Biochemist: The target is a bacterial DUF3791 domain-containing protein: MDGEVLEKVYQERLEERIIAYLAQVRKCSLEEAMDLYYQSKLADKIHEGVEGIQYLDYKVLVQILEETELSAKHS

The starting antibody Fv, numbered sequentially along each chain, is: VH: QVQLVQSGAEVKKPGASVKVSCKAFGYTFTNPPMHWVRQAPGQGLEWVGWIYPPLDSINYAQKFQGRVTMTRDTSISTAYMELSRLRSDDTAVYYCARSEGPGAAMAIWGQGTMVTVSS VL: DIQMTQSPSSVSASVGDRVTIACRASESIDKALNWYQQRPGKAPQLLIYAASNLESGVPSRFSGSGSGTDFTLTINSLQPEDFATYYCQQGSLLPVTFGGGTKLEIK

Predicted starting complex, target first:
């Protein structure tokens, strides 16, 4: 019980950090960043708990999201 | 317990390529990032890059971009790093390492593969 | 890229001493900092992850602290087997980067 509650809290805090950082990097609103994140394959994998990806740093996860799913510009 | 075993030492001439393998043994149901880190004789640790297939992520340090390719063969639990157009300052021990948890902590390391580049 | 500056580059100390090693990041990495011990001829071994958590099997005389940009590794009551080189490493942002290392020599 305690482990399941802590894991859910961990995932929610992770997602908040991803969204805030994504908004910062893309210089967009939090609402726009939420839309980008929740429509992503990354969000699906974090919710499923696939391969421990929820334990990667939130900034690294945003870099991966930008690189693999968003047409983040360059360079 | 997961164990990483790397291929044997290589001696190469400048301009050649080298491909180092890293085979995972033990229960490997998870698929964490696999990093490659090198260390020139008497020098510090230098990250080469990683492969993380669950997110389709491959990332190389800029100095290796265009010369390194990281791949894996899941059927034999083996990761590979190929470095091309070798030069003498590529002489180093090359490690594979798995990271788990926050901050990309590399808890499991291969034994290292010495690659010597000389004429 | 996040640059990791480690100091001192070497330190000489006696058995029983308390030793601290500093690591500074060029920008905030929150707590995404790890410490490694490397004995001559061996692969690095993880000591501390996420700034302050001891890896399983690491003696309690090792401790880590810090957040943001300034971090320390502390060895209380130095033992002869602690003679090694120590590296910090950030994993907050790709590419992953290491400090330059601190060689600990026992007097």
């Amino acid at each position: 019980m305690d482990g399941e509650v802590l894991e859910k809290v961990y995932q929610e805090r992770l997602e908040e950090r991803i969204i805030a950082y994504l908004a910062q990097v893309r210089k967009c609103s939090l609402e726009e960043a939420m839309d980008l994140y929740y429509q992503s394959k990354l969000a699906d994998k974090i919710h499923e708990g696939v391969e421990g990806i929820q334990y990667l740093d939130y900034k690294v996860l945003v870099q991966i999201l930008e690189e693999t799913e968003l047409s983040a510009k360059h360079s | 317990q997961v164990q990483l075993v790397q291929s044997g030492a290589e001696v190469k001439k400048p301009g050649a390529s080298v491909k180092v393998s890293c085979k995972a043994f033990g229960y490997t149901f998870t698929n964490p990032p696999m990093h490659w880190v090198r260390q020139a004789p008497g020098q510090g640790l230098e990250w080469v890059g990683w492969i993380y297939p669950p997110l389709d992520s491959i990332n190389y340090a800029q100095k290796f971009q265009g010369r390194v390719t990281m791949t894996r063969d899941t059927s034999i639990s083996t990761a590979y790093m190929e470095l091309s157009r070798l030069r003498s300052d590529d002489t180093a021990v090359y490690y594979c390492a798995r990271s788990e948890g926050p901050g990309a902590a590399m808890a499991i390391w291969g034994q290292g593969t010495m690659v010597t580049v000389s004429s | 890229d996040i640059q990791m500056t480690q100091s001192p580059s070497s330190v000489s100390a006696s058995v029983g001493d308390r030793v601290t090693i500093a690591c500074r990041a060029s920008e905030s990495i929150d707590k995404a900092l790890n410490w490694y011990q490397q004995r001559p001829g061996k692969a690095p071994q993880l000591l501390i992850y996420a700034a302050s958590n001891l890896e399983s099997g690491v003696p309690s005389r090792f401790s880590g602290s810090g957040s943001g940009t300034d971090f320390t590794l502390t060895i209380n009551s130095l033992q002869p087997e602690d003679f090694a080189t120590y590296y910090c490493q950030q994993g907050s942002l790709l590419p992953v980067t290491f400090g330059g290392g601190t060689k600990l020599e026992i007097k």

Structural biologist: Every structure and binding outcome we discuss comes from computation, not from experiment.

Biochemist: With H: and L: marking the binder's heavy and light chains, and target residues unprefixed, would H:Phe29Met with H:Leu55Ile hurt the binder's grip?

Structural biologist: No, predicted binding holds about steady. H:Met29 rests against Glu51, which the phenylalanine only grazes. H:Ile55 keeps the leucine's contacts with Lys45, Ile53 and Ile64 but loses Leu42. A small gain may offset a small loss, and the starting design remains the template, the best design so far, on which variants are built.

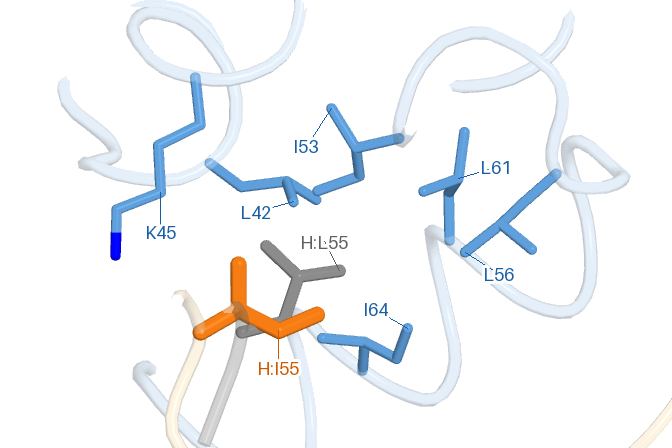
H:Leu55Ile is shown among Leu42, Lys45, Ile53 and Ile64, with the old side chain gray, the new one orange and target residues blue. Dashes in these pictures mark polar contacts in a single prediction; a bond that most other predictions lack is treated as absent in the text.

Biochemist: After H:Leu55Asp and L:Gly91Ile, does the antibody bind more or less avidly?

Structural biologist: Far less avidly, the prediction suggests. In the template, H:Leu55 occupies a largely hydrophobic patch, while L:Gly91 skims Asp57 and Val60. The variant has no reliable pose, so I can only infer that burying a carboxylate is costly, or that isoleucine crowds the glycine's site.

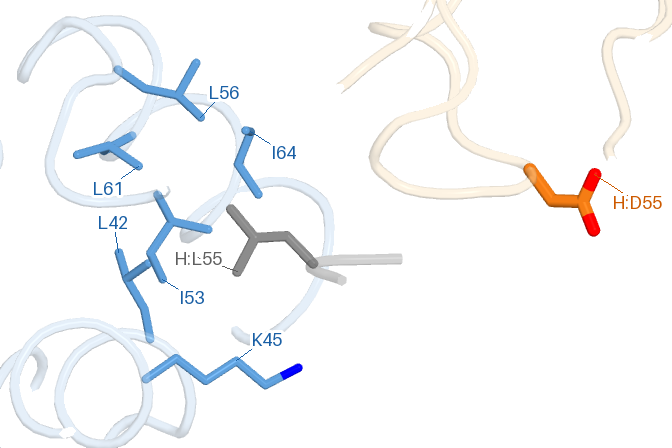
H:Leu55Asp is overlaid on the template's pose near Leu42, Lys45, Ile53 and Ile64.

Biochemist: How does binding shift, if at all, with H:Ile58Gly and L:Leu93Arg?

Structural biologist: It shifts sharply downward in the model. H:Ile58 only brushes Glu67, whereas L:Leu93 lies against Lys59 and Gln63. Arginine might repel Lys59, and glycine might loosen the heavy chain's second binding loop, but the new contacts are too uncertain to say.

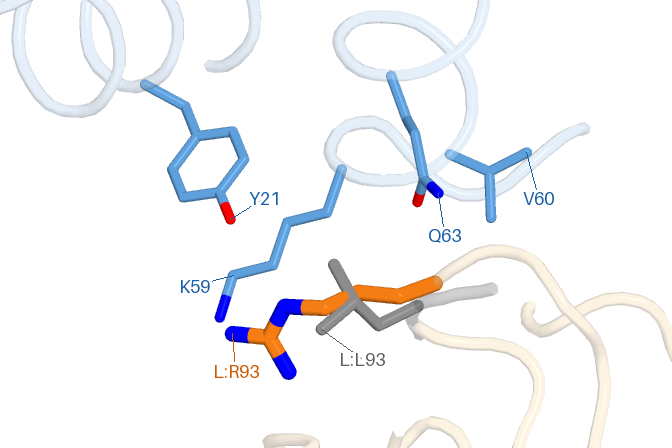
L:Leu93Arg appears with Lys59, Val60 and Gln63.

Biochemist: Tell me if H:Leu55Phe with H:Ser57Leu compromises binding.

Structural biologist: Yes, predicted binding is compromised. Both original residues touch Ile64, so enlarging them together may crowd that part of the target's helix. Without a dependable pose, I can't blame either replacement alone.

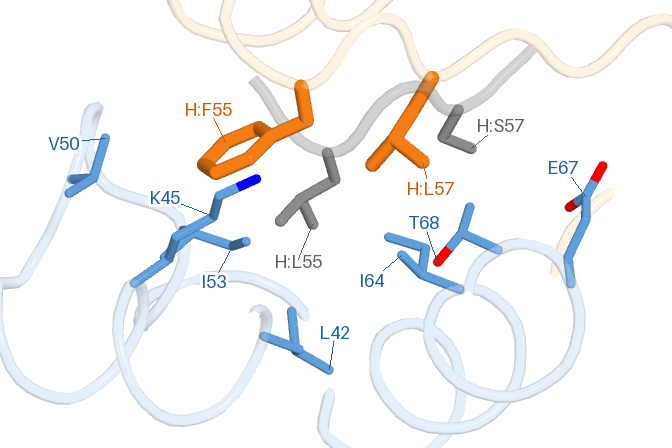
H:Leu55Phe and H:Ser57Leu are drawn with Leu42, Lys45, Ile64 and Glu67.

Biochemist: What do H:Ser57Asn and L:Ser92Phe do to the strength of the complex?

Structural biologist: They are predicted to weaken it greatly. H:Ser57 sits against Ile64, and L:Ser92 lightly touches Asp57, Lys59 and Val60. Either larger side chain could be hard to accommodate, though the variant cannot be placed with confidence.

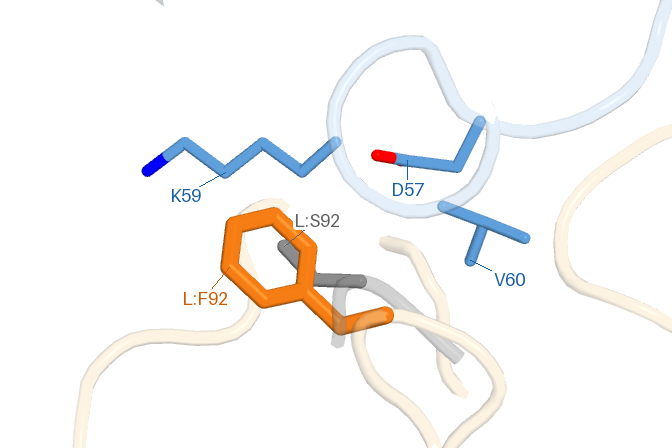
L:Ser92Phe is shown beside Asp57, Lys59 and Val60.

Biochemist: Tell me what H:Pro33Tyr and H:Gly101Met do to affinity.

Structural biologist: They lower predicted affinity substantially. H:Pro33 just reaches Leu56 and H:Gly101 just reaches Tyr55, both on a target loop. Proline restricts a backbone and glycine allows unusual turns, so replacing them might reshape the binder's loops. No trustworthy pose emerges to confirm that.

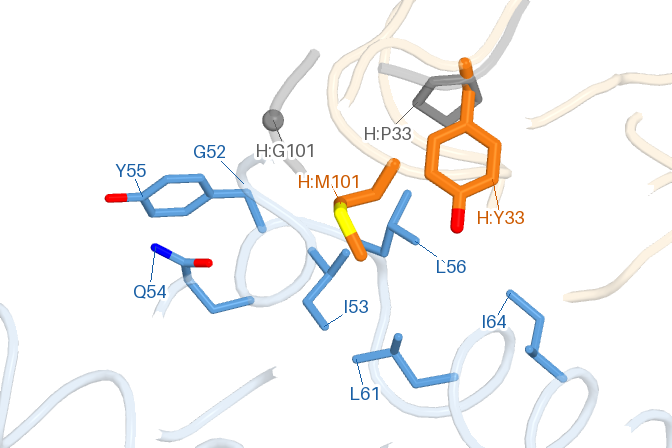
H:Pro33Tyr and H:Gly101Met are superimposed on the template's pose near Ile53, Tyr55 and Leu56.

Biochemist: Would L:Ser92Tyr with L:Leu93Glu hurt the grip?

Structural biologist: No, binding is expected to stay about the same. L:Tyr92 meets Arg17 through packing and a backbone hydrogen bond. L:Glu93 trades the leucine's packing for a salt bridge to Lys59, and both touches and hydrogen-bonds Tyr58. But the pose shifts: H:Trp50 gains Asp57 while losing Val60 and Ile64. Gains and losses seem to cancel, and neither replacement is kept.

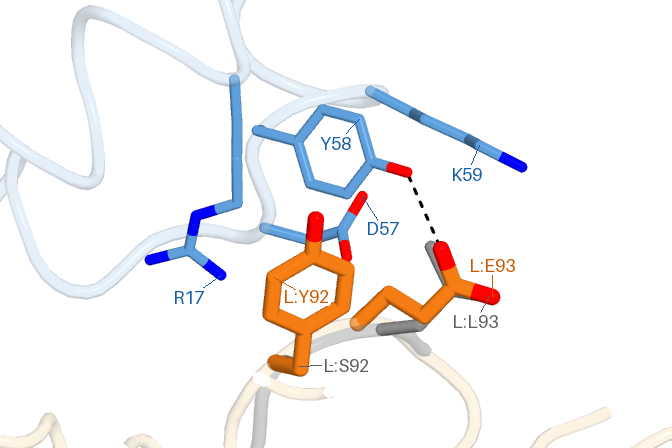
L:Ser92Tyr and L:Leu93Glu appear with Arg17, Tyr58 and Lys59, with the template laid onto the variant's pose.

Biochemist: After H:Tyr52Arg and L:Leu94Val, is binding more or less avid?

Structural biologist: Much less avid, as modelled. H:Tyr52 leans on Leu56, while L:Leu94 contacts Val60 and Gln63 and makes a backbone hydrogen bond to the latter. The new arrangement is unresolved, but a charge may suit Leu56 poorly, and the shorter valine may not reach the helix.

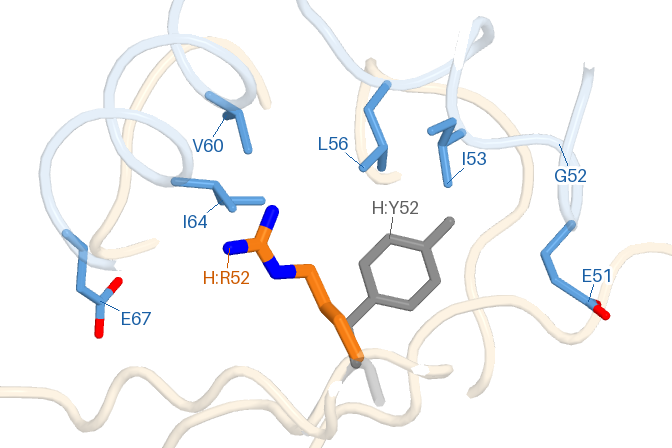
H:Tyr52Arg is overlaid on the template's pose near Glu51, Ile53 and Leu56.

Biochemist: Can you tell me how binding shifts with H:Pro54Val and L:Glu55Gln?

Structural biologist: It doesn't shift appreciably in the prediction. H:Val54 keeps the backbone hydrogen bond to Lys45 and adds contact with Glu51, while neighboring H:Leu55 loses Leu42. Neither L:Glu55 nor L:Gln55 steadily touches the target. The template stands.

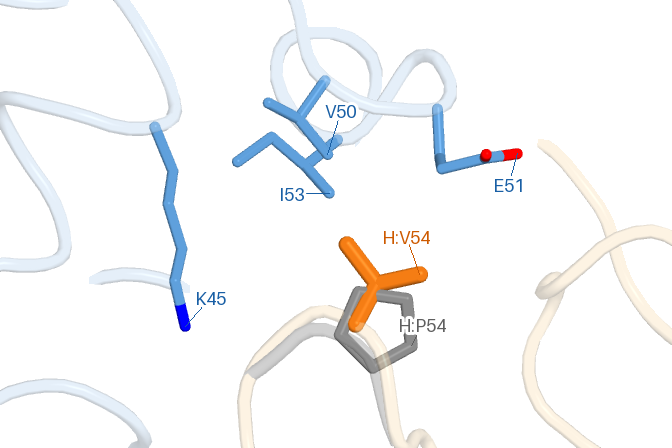
H:Pro54Val is shown with Lys45, Val50, Glu51 and Ile53.

Biochemist: Tell me if L:Asp30Trp with L:Leu94Tyr compromises binding.

Structural biologist: Yes, severely, by the computation. L:Asp30 only grazes Tyr58, but L:Leu94 fits against Val60 and Gln63, and the variant finds no convincing pose. Both a smaller and a larger substitute for L:Leu94 now accompany losses, which hints that leucine's shape matters, though neither comes alone.

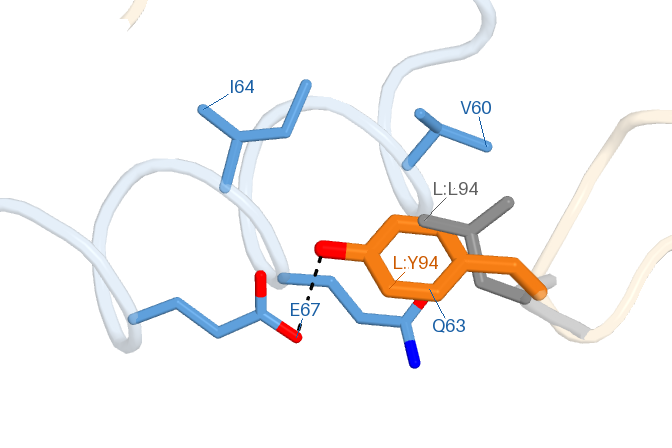
L:Leu94Tyr is drawn beside Val60, Gln63, Ile64 and Glu67.

Biochemist: What do H:Ser57Met and H:Gly101Phe do to the strength of the complex?

Structural biologist: They weaken the modelled complex markedly. Small residues next to Ile64 and Tyr55 both become bulky, and their new contacts can't be assigned. Enlarging H:Ser57 again coincides with a loss, suggesting limited room, although the phenylalanine could also contribute.

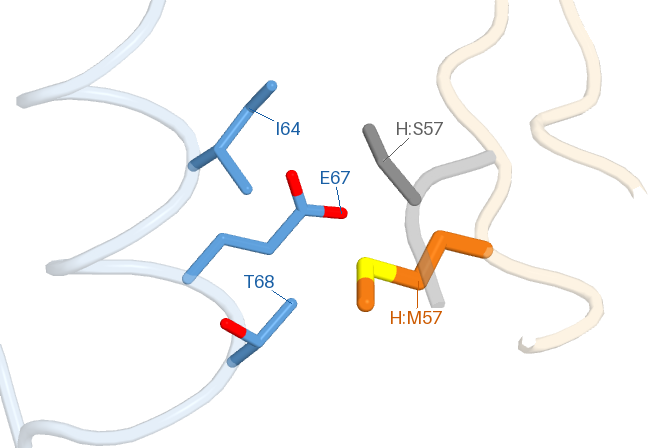
H:Ser57Met is laid onto the template's pose near Ile64, Glu67 and Thr68.

Biochemist: Tell me what H:Pro54Val with H:Leu55Phe does to affinity.

Structural biologist: It leaves predicted affinity about unchanged, so the template stays. H:Val54 now packs against Lys45 in place of the backbone hydrogen bond, and H:Phe55 retains all the leucine's partners. H:Ser57 leaves Ile64 and, along with H:Ile58, hydrogen-bonds Glu67. The patch can apparently accept an aromatic ring, which casts suspicion on H:Ser57Leu in the earlier pairing.

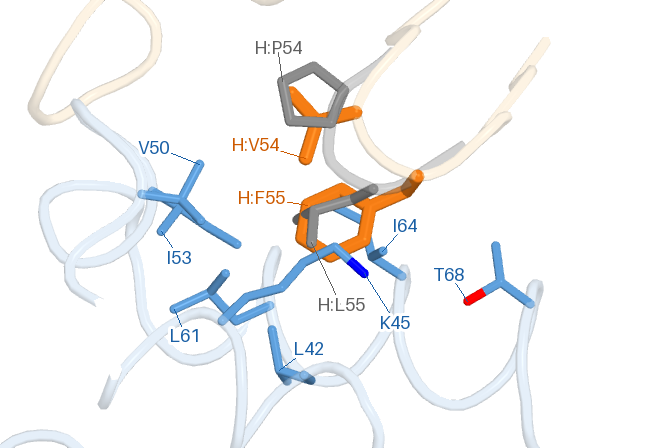
H:Pro54Val and H:Leu55Phe appear among Leu42, Lys45, Ile53 and Ile64.

Biochemist: Would H:Gly101Arg with L:Lys31Asp hurt the grip?

Structural biologist: No, it is predicted to improve it greatly, and this variant becomes the template. The replaced residues' contacts don't explain why: H:Arg101 only brushes Tyr55, as glycine does, and neither L:Lys31 nor L:Asp31 has a steady partner on the target.

Elsewhere, H:Tyr52 gains a hydrogen bond to the Ile53 backbone, and H:Ala104 pairs backbone to backbone with Tyr55. Better seating on that loop may outweigh losing the bond from H:Pro54 to Lys45 and bringing L:Asp30 near the like-charged Asp57. Neither replacement can take sole credit.

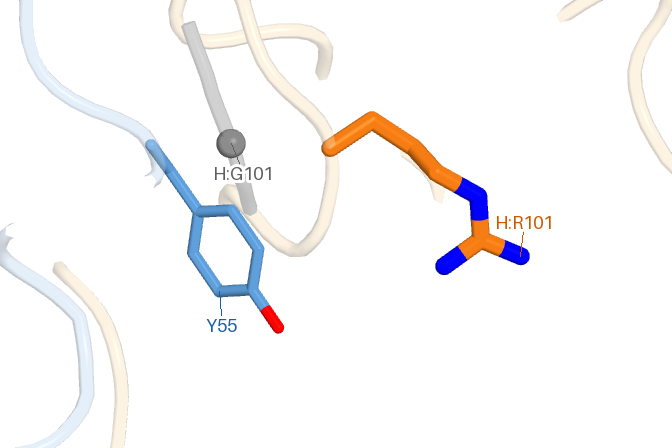
H:Gly101Arg is shown with Tyr55.

Biochemist: After H:Tyr52Trp and H:Leu55Arg, does it bind more or less avidly?

Structural biologist: Far less avidly, according to the model. In the template, H:Tyr52 hydrogen-bonds the backbones of Glu51 and Ile53 and lies against Gly52 and Leu56. Tryptophan lacks its hydroxyl, and arginine brings charge to the hydrophobic patch around H:Leu55. Both are plausible causes, but the pose is uncertain.

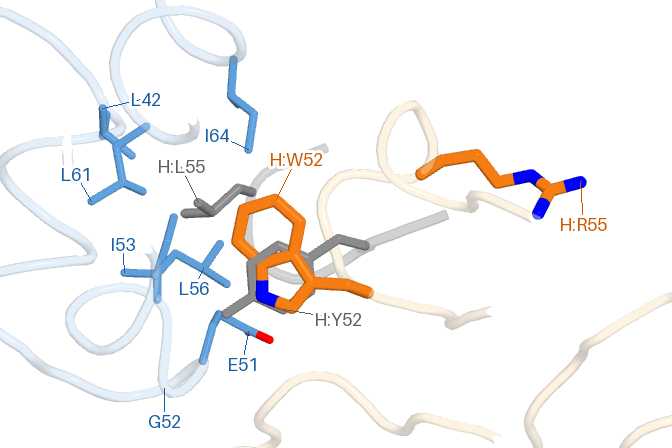
H:Tyr52Trp and H:Leu55Arg are drawn with Leu42, Glu51, Ile53, Leu56 and Ile64.

Biochemist: How does binding shift, if at all, with H:Ala104Leu and L:Ser28Thr?

Structural biologist: Predicted binding shifts upward, and both replacements join the template. H:Leu104 exchanges alanine's backbone bond with Tyr55 for packing against Leu56, plausibly burying more hydrophobic surface. L:Thr28 makes a backbone hydrogen bond to Lys59, which serine hardly reaches. H:Phe29 also settles against Glu51 and Tyr55, and H:Thr30 swaps packing for a hydrogen bond with Glu51, so the benefit may be distributed.

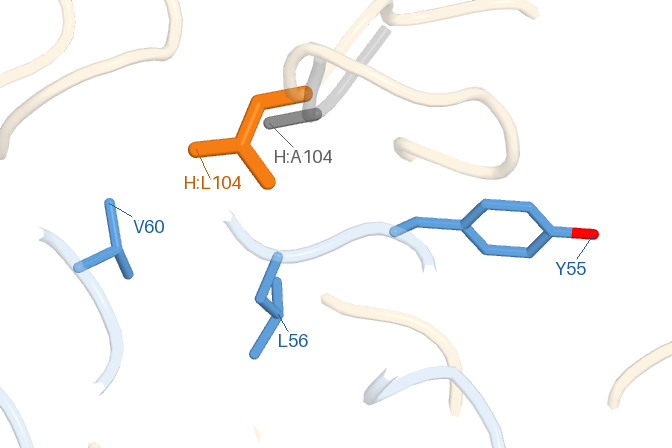
H:Ala104Leu appears beside Tyr55, Leu56 and Val60.

Biochemist: Tell me if H:Trp50Ser with H:Leu104Ile compromises binding.

Structural biologist: Yes, computed binding is badly compromised. H:Trp50 spans Leu56, Val60 and Ile64, whereas serine holds none of them. H:Ile104 keeps Leu56 and adds Val60, so losing the broad indole ring is the likelier cause. H:Thr30 and H:Tyr52 also lose hydrogen bonds to Glu51, and new contacts elsewhere apparently don't compensate.

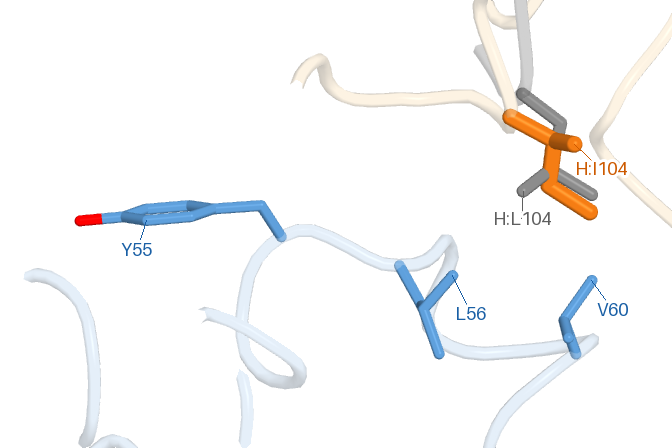
H:Leu104Ile is shown with Tyr55, Leu56 and Val60.

Biochemist: What do H:Ser57Met and H:Pro102Val do to the strength of the complex?

Structural biologist: They weaken it in the prediction. In this template, H:Ser57 touches Ile64 and hydrogen-bonds Glu67; methionine touches both but cannot donate that bond. H:Val102 rests on Tyr55 as proline does, yet H:Phe29 loses Glu51 and Tyr55, and H:Thr30 loses its backbone bond to Glu51. Either replacement might disturb the fit.

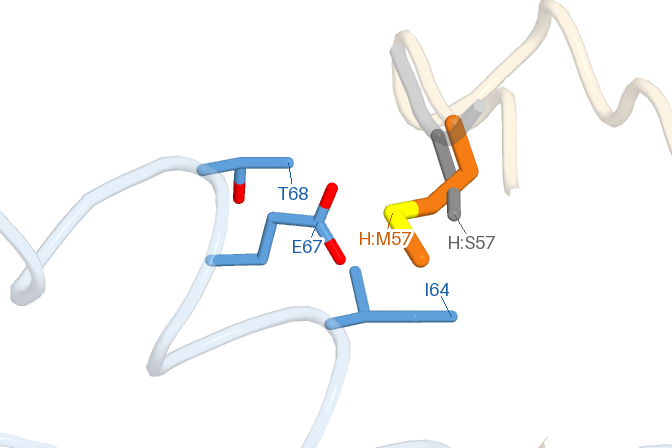
H:Ser57Met is drawn beside Ile64, Glu67 and Thr68.

Biochemist: Tell me what H:Tyr52Ile and H:Pro102Leu do to affinity.

Structural biologist: They lower expected affinity steeply. H:Ile52 cannot make tyrosine's hydrogen bonds to the Glu51 and Ile53 backbones, and only skims Leu56 and Ile64. H:Leu102 keeps Tyr55 and adds Tyr10, but the same H:Phe29 and H:Thr30 contacts disappear again. The missing tyrosine probably matters, and losing the proline may too.

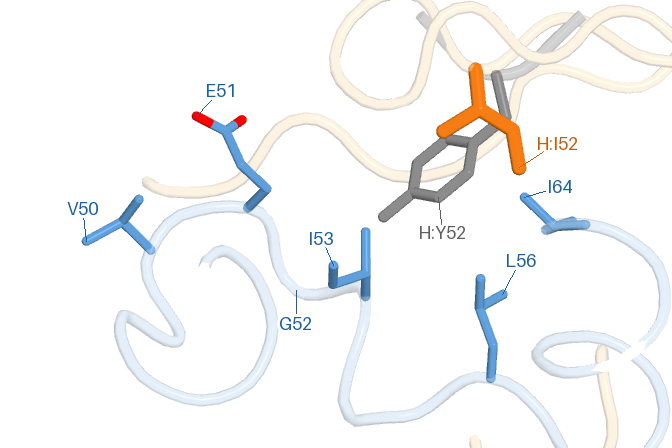
H:Tyr52Ile appears with Glu51, Ile53, Leu56 and Ile64.

Biochemist: Which design comes out best overall?

Structural biologist: The template carrying H:Gly101Arg, H:Ala104Leu, L:Ser28Thr and L:Lys31Asp. Its interface is confidently modelled, and it is predicted to bind far better than the starting design. Its sequence is: VH: QVQLVQSGAEVKKPGASVKVSCKAFGYTFTNPPMHWVRQAPGQGLEWVGWIYPPLDSINYAQKFQGRVTMTRDTSISTAYMELSRLRSDDTAVYYCARSERPGLAMAIWGQGTMVTVSS VL: DIQMTQSPSSVSASVGDRVTIACRASETIDDALNWYQQRPGKAPQLLIYAASNLESGVPSRFSGSGSGTDFTLTINSLQPEDFATYYCQQGSLLPVTFGGGTKLEIK

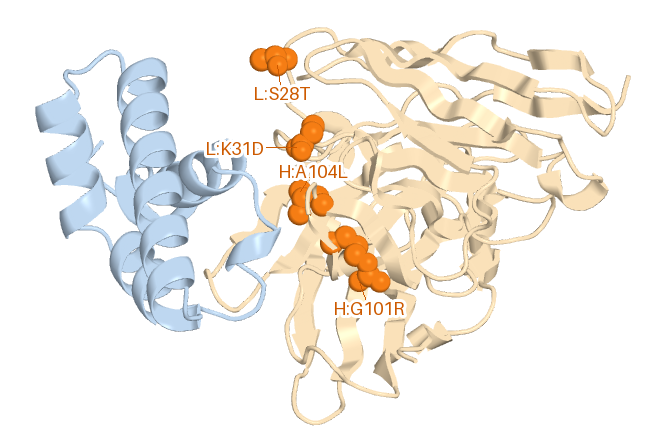
The whole final complex is shown with the target pale blue, the binder pale orange and side chains that differ from the start as orange spheres.

Biochemist: So what does this target want from a binder?

Structural biologist: The predictions favor hydrophobic cover for Ile53, Leu56, Val60 and Ile64, edged with hydrogen bonds. That means a broad aromatic at H:Trp50, a ring with a hydroxyl at H:Tyr52 to engage the target loop's backbone, and a nonpolar residue at H:Leu55, where isoleucine and phenylalanine also seem tolerable. H:Pro102 and H:Leu104 cover Tyr55 and Leu56, while L:Leu93 and L:Leu94 lie along the helix bearing Lys59, Val60 and Gln63.

Around that core, H:Phe29, H:Thr30 and H:Asn31 hold Glu51, H:Asp56 forms a salt bridge with Lys45, the small H:Ser57 bonds to Glu67, and L:Thr28 reaches Lys59. H:Arg101 and L:Asp31 are favored as a pair, despite little direct contact.

The predictions disfavor charge at H:Leu55, larger residues at H:Ser57, and the substitutes tried for H:Trp50, H:Tyr52, H:Pro102 and L:Leu94. Since every variant changes two residues, each single-position preference remains an inference.